Researcher: The surface this nanobody covers is mostly β-strand, with small and hydrophobic side chains lying among charged ones. It belongs to bacterial small ribosomal subunit protein uS17.

The target sequence is MERGQRKVRIGTVVSNKMQKTIVVAVEDKFRHPLYGKIVKRTKKYKVHDENNICNVGDVVKIMETRPLSKEKRWRLVEVIKKAE

The starting nanobody is QVQLVESGGGLVQPGGSLRLSCAASGFTFSNYLVNWYRQVPGQGLEWVTSIFSGGTTYYADSVKGRFTVSRDNPKSTVSLQMNSLKPEDTGVYYCMAINPDDPSSLHWGQGTQVTVSS

The predicted pose of the binder on its target:
């Protein structure tokens, strides 16, 4: 396949200090390759918010995208729950 | 029937402590992200803290060092320990739960009042 499936995640906005960029905390699950156990890890992603609509605390859906900048590989899809 | 129920609110003097609880019935928290929010009437919701199903926590800058969130997945409860309370912490506190694998799983409590006043 020339291009992979776009990943979708849900998390909470923990920072919105940058123009058109929010930081979203997301919990990922991985199967341990040796032991087969599910391992949970939280990651923070820099996410593109074109219209600056997100506030800290919003619950958002994000989608993997082509790199928009050096570290920004995710974009906002939807605000599921709007905090202030 | 699915419910979240907050409890533990009340009136407390500045510098005091309260412990809030958020209990699930009709579902279990085991894969749920839980957020706490607070609201002064006539204003929007302010995010207070998040706790992920694996136990990782995040806090708003306004409460870091004073509030501690924890969870007990077997009991389907989340607790918010609030220390060194300030008048600015006054509001209705809501818990919210969502399974990140199922966006339709969003649940809200009805809220518990916290009043910090001398």
């Amino acid at each position: 396949m020339e291009r992979g499936q776009r990943k979708v995640r849900i998390g909470t906005v923990v920072s919105n200090k940058m123009q058109k960029t929010i930081v979203v905390a997301v919990e990922d699950k991985f199967r341990h390759p040796l032991y087969g156990k599910i391992v949970k890890r939280t990651k923070k992603y820099k996410v593109h918010d074109e219209n600056n609509i997100c506030n800290v605390g919003d619950v958002v859906k994000i989608m993997e995208t082509r790199p928009l900048s050096k570290e920004k590989r995710w974009r906002l899809v939807e605000v599921i729950k709007k905090a202030e | 029937q699915v419910q979240l129920v907050e409890s533990g609110g009340g009136l407390v003097q500045p510098g005091g402590s309260l412990r809030l609880s958020c209990a699930a019935s009709g579902f279990t928290f085991s894969n749920y992200l839980v957020n706490w929010y607070r609201q002064v009437p006539g204003q929007g919701l302010e995010w207070v803290t998040s706790i992920f199903s694996g136990g990782t926590t995040y806090y708003a800058d306004s409460v870091k060092g004073r509030f501690t969130v924890s969870r007990d997945n077997p009991k389907s409860t989340v607790s918010l320990q609030m220390n060194s309370l300030k008048p600015e912490d006054t509001g209705v506190y809501y818990c919210m739960a969502i399974n990140p694998d199922d966006p339709s799983s969003l649940h809200w409590g009805q809220g518990t009042q916290v009043t910090v006043s001398s």

Numbering runs sequentially along each chain, with no antibody scheme. How does the binder sit?

Modeller: Its CDR2 lies over the target's A25, E27 and T42, CDR3 reaches I10, K29 and V59, and the framework covers T12, V14 and G57. All structures and binding effects here are computed predictions, not experimental findings. Each mutant is compared with the reference, the best design up to that point.

Researcher: What does S50V do in CDR2?

Modeller: It comes out ahead in the prediction and becomes the reference. The binder's serine only grazes the target's T12, whereas valine rests against it. Threonine has a methyl group as well as a hydroxyl, so a small nonpolar neighbor probably fills this space better.

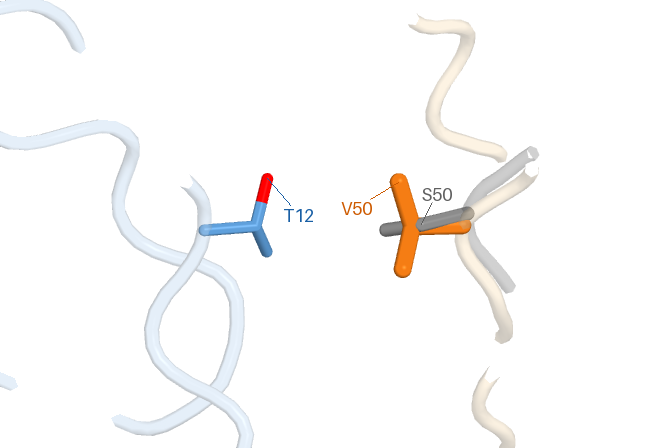
S50V beside target T12, with the old side chain in gray, the new one in orange and target residues in blue. Throughout, dashed lines are the polar contacts of just the one model drawn; only those that persist from model to model count as bonds in the text.

Researcher: And F52Y, in the same loop?

Modeller: The prediction is essentially unchanged, so F52 stays. Phenylalanine lies across the target's A25, V26, E27 and T42. Tyrosine keeps A25 and E27 and hydrogen-bonds to the backbone of T12 and A25. Those bonds may just offset the lost packing and the cost of burying a hydroxyl.

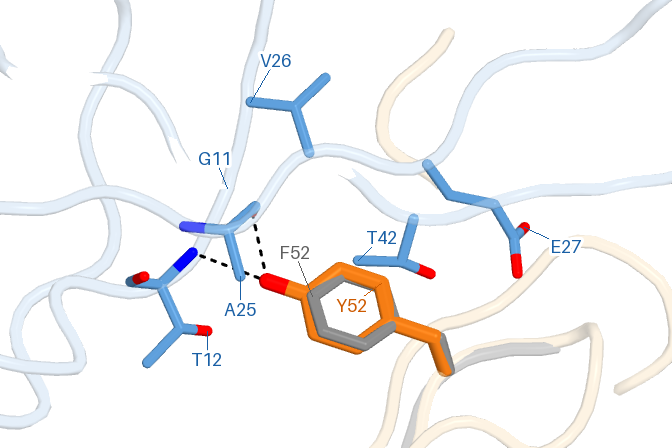
F52Y with target G11, T12, A25, V26, E27 and T42.

Researcher: How does Y58K, also in CDR2, fare?

Modeller: This mutant is expected to be a weaker binder. The tyrosine covers the target's V14, A25, T42 and K44. Lysine retains only V14 and brings its positive charge near K44, so lost packing and repulsion plausibly combine. Elsewhere, binder S30 and N31 lose hydrogen bonds to target K40 and K29, and L45 leaves A83.

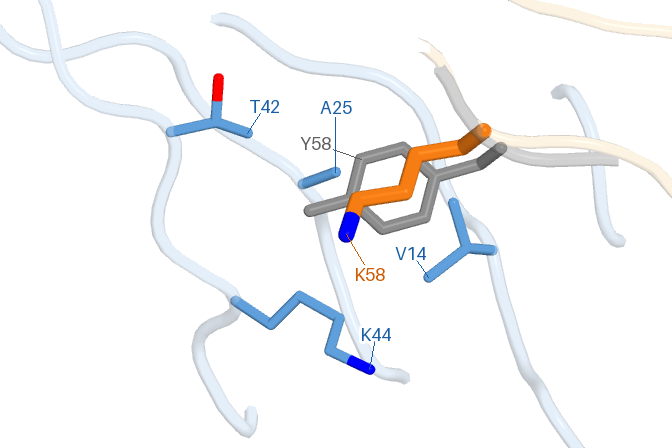
Y58K with target V14, A25, T42 and K44.

Researcher: What about the opposite charge, Y58E?

Modeller: It comes out level in the prediction, and tyrosine is kept. Glutamate touches the target's V14 and K44 and forms a salt bridge with that lysine, perhaps compensating for the lost contact with A25 and T42. The binder's S30 and N31 bonds disappear again, and its M96 comes away from target V59.

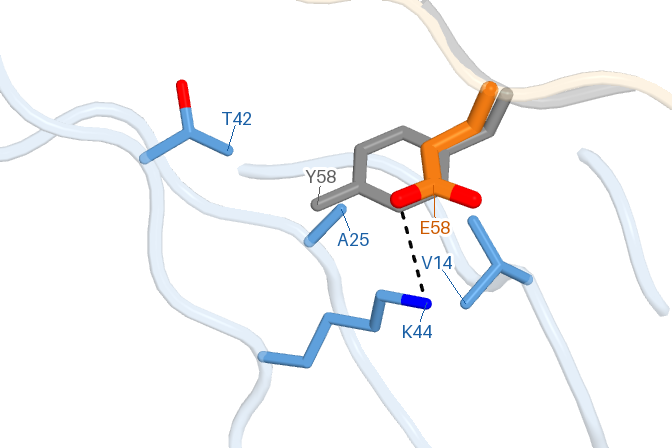
Y58E with target V14, A25, T42 and K44.

Researcher: What happens with S53K in CDR2?

Modeller: It is predicted to destabilize the complex severely. Serine hydrogen-bonds to the target's E27 and K40, with its backbone also engaging E27. Lysine leans against both but loses those bonds and puts like charge near K40, which likely explains the penalty. Binder F52 also loses touch with E27, and the S30 and N31 bonds go.

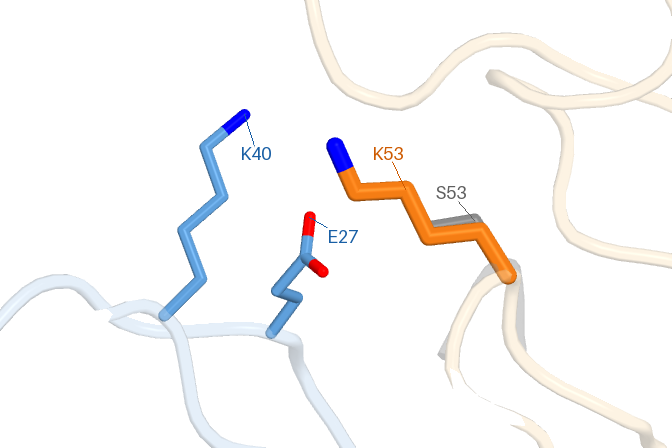
S53K with target E27 and K40.

Researcher: Where does F52D land?

Modeller: Far behind in the prediction. Aspartate gives up all the ring's packing and places a negative charge near the target's E27, so it probably both empties the site and repels its neighbor. Farther off, binder L45 separates from target A83 and E84, and S30 loses its bond.

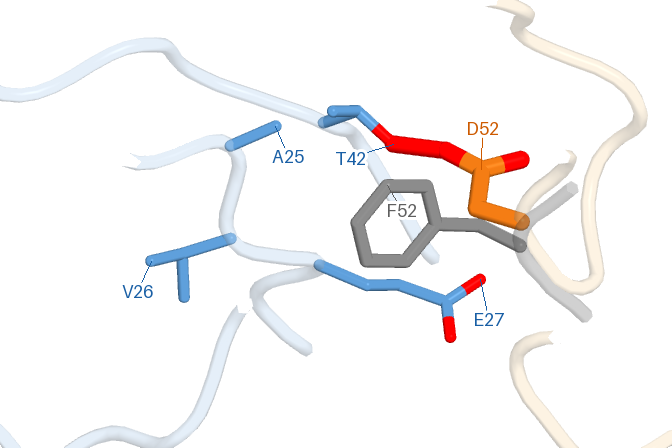
F52D with target A25, V26, E27 and T42.

Researcher: And F52V?

Modeller: We expect a much weaker binder. Of the target residues beneath the ring, valine reaches only A25. Binder T56 and Y58 gain contacts with target K43, while Y37 loses packing against G57 and the S30 and N31 bonds vanish. Nonpolar character alone seems insufficient at 52 without the size to span the patch.

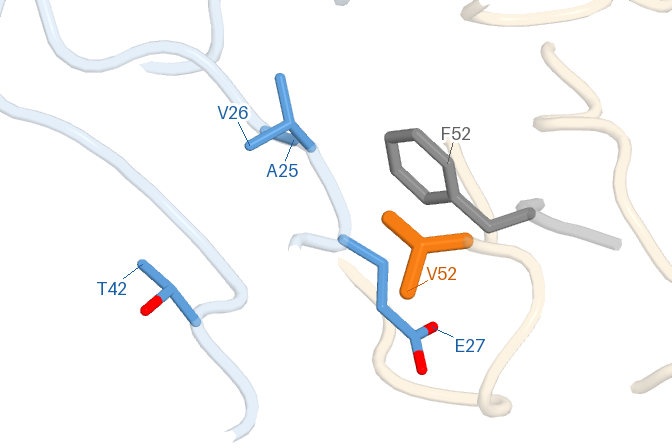
F52V with target A25, V26, E27 and T42.

Researcher: What does T56G do in CDR2?

Modeller: It is predicted to stabilize the complex, and it joins V50 in the reference. Threonine rests against the target's T42 and hydrogen-bonds to it, while glycine hardly reaches it. The lost contacts don't explain a gain, but glycine may relieve crowding or allow a more comfortable backbone turn. The S30 and N31 bonds disappear here too, so their loss is a poor explanation for the earlier setbacks.

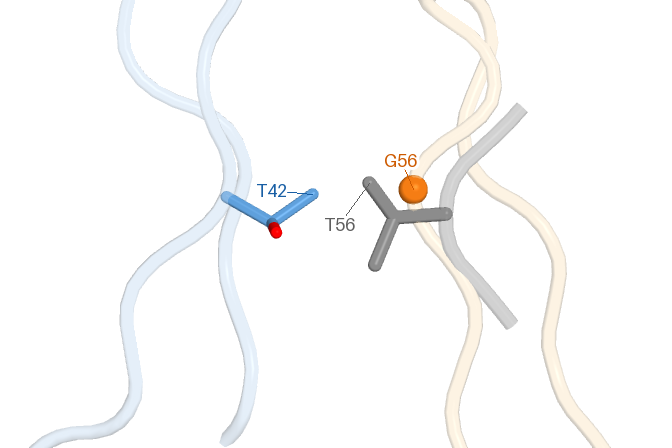
T56G beside target T42.

Researcher: Moving to CDR3, what about D101Q?

Modeller: Predicted binding hardly moves, so aspartate stays. It forms a salt bridge with the target's K29, whereas glutamine makes no lasting contact. The bridge appears to contribute little, as often happens when water competes for both charges.

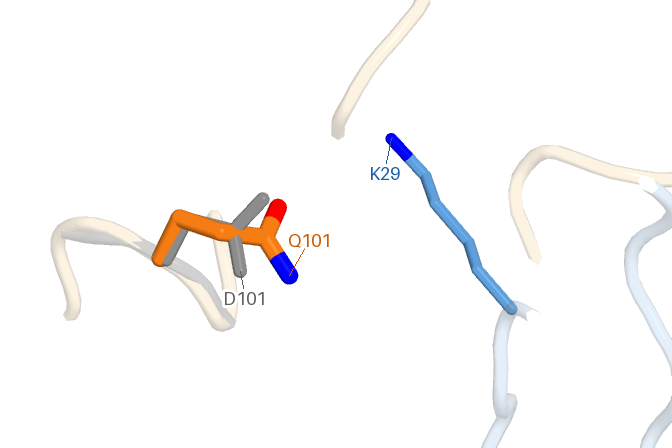
D101Q beside target K29.

Researcher: How does Y58F compare?

Modeller: The prediction is a tie, and Y58 remains. In the current reference, tyrosine also hydrogen-bonds to the target's T42. Phenylalanine drops that bond but still covers V14, A25, T42 and K44, suggesting that the ring matters more than its hydroxyl.

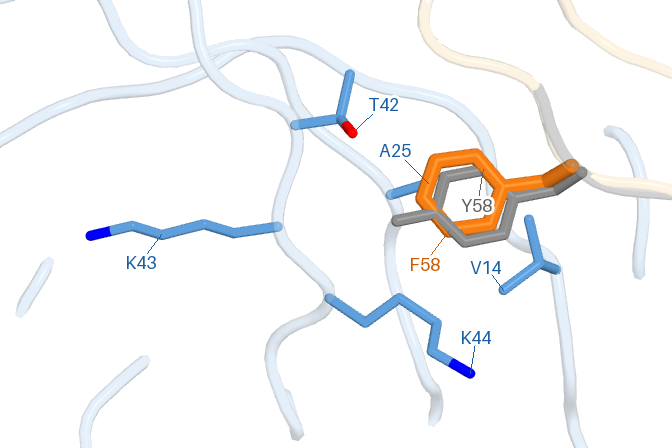
Y58F with target V14, A25, T42, K43 and K44.

Researcher: What is the result for P100W in CDR3?

Modeller: That mutant comes out behind in the prediction. Proline sits against the target's I10, but the much larger tryptophan only brushes I10 and E27. The salt bridge from binder D101 to target K29 also breaks. Since D101Q tolerates that loss, poorer packing or an altered loop shape is the likelier cause.

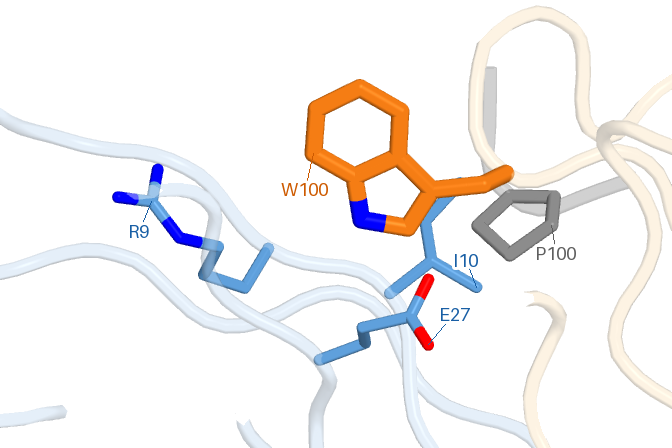
P100W with target R9, I10 and E27.

Researcher: And G56L?

Modeller: A large destabilization of the complex is predicted. Leucine presses against the target's T42, which glycine scarcely meets, so the amount of contact doesn't account for the result. As with threonine, a side chain here may crowd the interface or strain the loop.

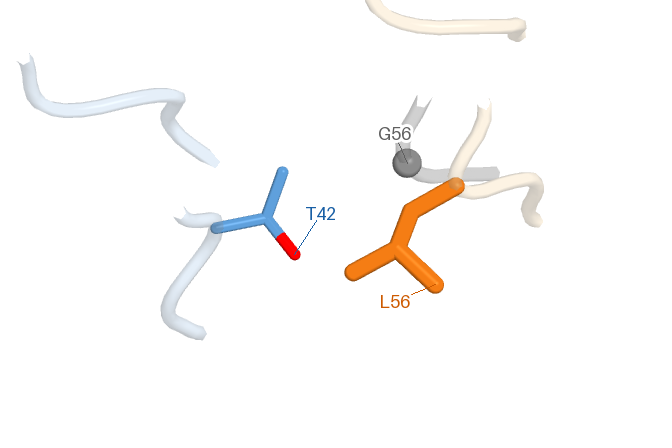
G56L beside target T42.

Researcher: What about the nearby glycine, with G54A?

Modeller: Expected binding is about the same, and glycine is retained. Alanine preserves the backbone hydrogen bond to the target's E27 and adds contact with K40. There seems to be room for a methyl group, but little reward for it.

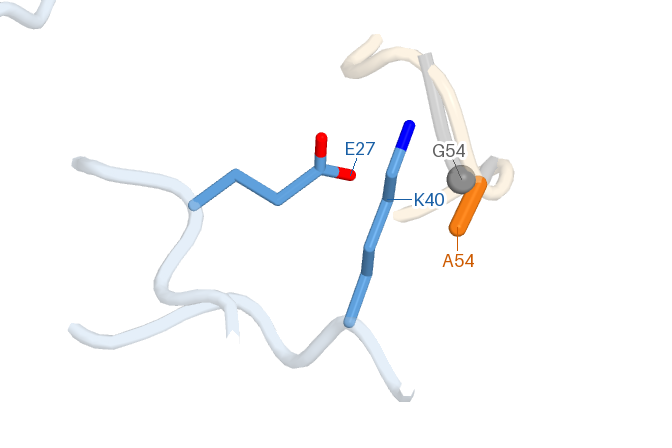
G54A with target E27 and K40.

Researcher: How does G56E do?

Modeller: It is expected to bind more weakly than the reference. Where glycine has almost no contact, glutamate lies against the target's R41 and T42 and hydrogen-bonds to both the backbone and side chain of T42. Binder L45 loses target A83. The new bonds may soften the penalty relative to leucine, but threonine, leucine and glutamate all trail glycine, which points to a need for space or backbone freedom.

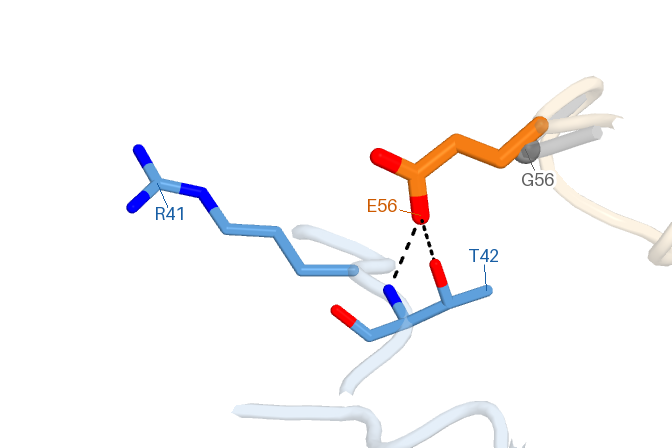
G56E with target R41 and T42.

Researcher: What comes of P103V in CDR3?

Modeller: The prediction shows no real difference, so proline stays. Both side chains nestle against the target's I10 and I80. Either compact nonpolar residue appears to suit these isoleucines, with no special need for proline's rigidity.

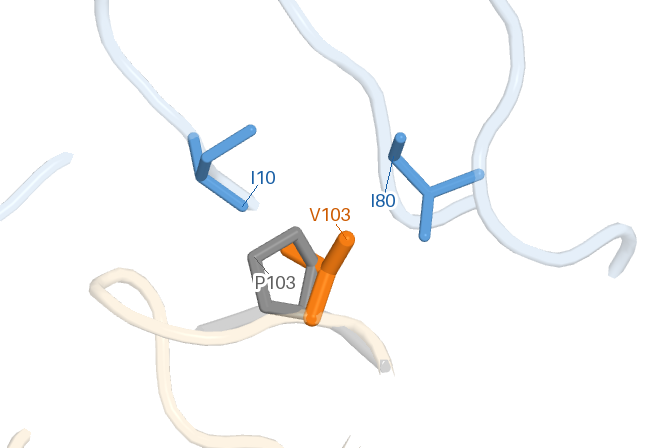
P103V with target I10 and I80.

Researcher: And F52L?

Modeller: It is predicted to destabilize the complex, though less than valine or aspartate did against their reference. Leucine keeps the target's A25, V26 and T42 but misses E27. Binder N31 gains a hydrogen bond to K40, and V50 regains contact with T12, without making up the deficit. Together, the variants at 52 suggest that a broad aromatic ring fits best.

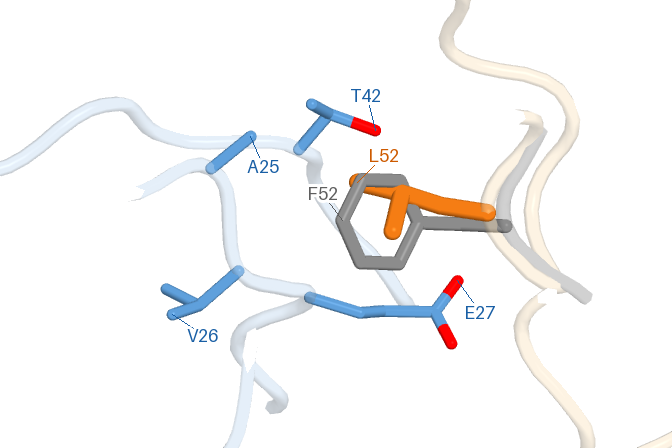
F52L with target A25, V26, E27 and T42.

Researcher: What does L106N do in CDR3?

Modeller: It comes out even in the prediction, leaving leucine in place. Leucine lies along the target's K81, and asparagine keeps that contact while adding a hydrogen bond. Lysine offers both a hydrocarbon stem and a charged tip, which may be why either partner serves.

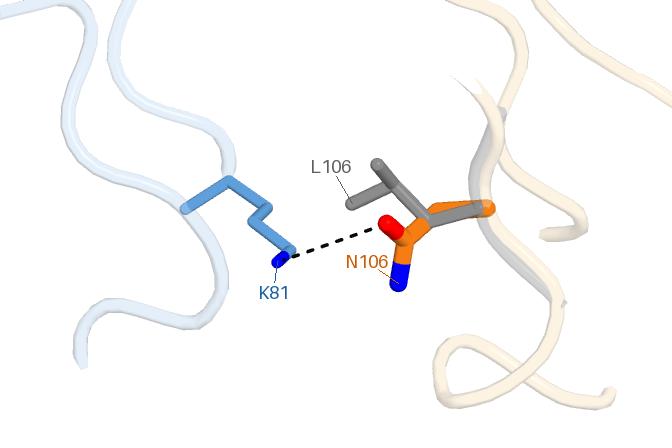
L106N beside target K81.

Researcher: Which design is best overall?

Modeller: The one carrying S50V and T56G. It comes out far ahead of the start in the prediction, and its interface is modelled with confidence. The V50 contact with target T12 is not steady in this complex, so that explanation remains tentative.

Its sequence is QVQLVESGGGLVQPGGSLRLSCAASGFTFSNYLVNWYRQVPGQGLEWVTVIFSGGGTYYADSVKGRFTVSRDNPKSTVSLQMNSLKPEDTGVYYCMAINPDDPSSLHWGQGTQVTVSS

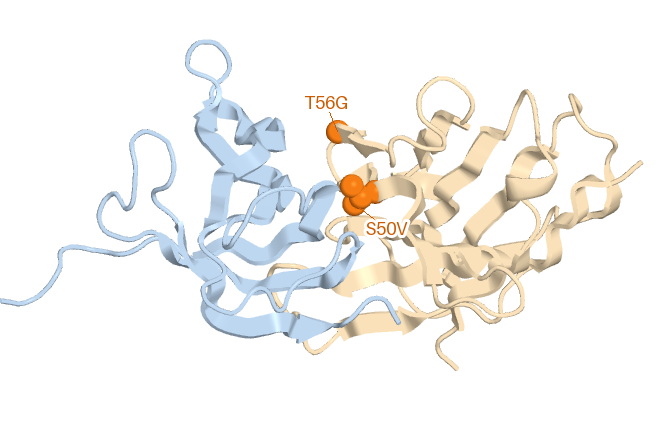
The whole final complex, with the target in pale blue, the binder in pale orange and side chains that differ from the start as orange spheres.

Researcher: So what does this target want from a binder?

Modeller: The predictions favor a closely fitted CDR2. Binder position 52 wants an aromatic ring over the target's A25 and E27, and 53 suits serine, bonding to E27 and K40. At 58, a ring covering V14, A25, T42 and K44 works, as does glutamate paired with K44. Valine is preferred to serine at 50, and glycine is favored at 56.

In CDR3, proline against I10 is favored over tryptophan at 100, while 101, 103 and 106 tolerate the substitutions tried, as does 54 in CDR2. Binder N35, Y37, W47 and W108 contact the target's T12, G57, V14 and K81 respectively, though no mutation tests them.

The predictions argue against shrinking the ring at 52, adding a side chain at 56, or placing like charges near the target's E27, K40 or K44. An extra hydrogen bond or salt bridge does not by itself improve predicted binding here, and fit appears to count for more.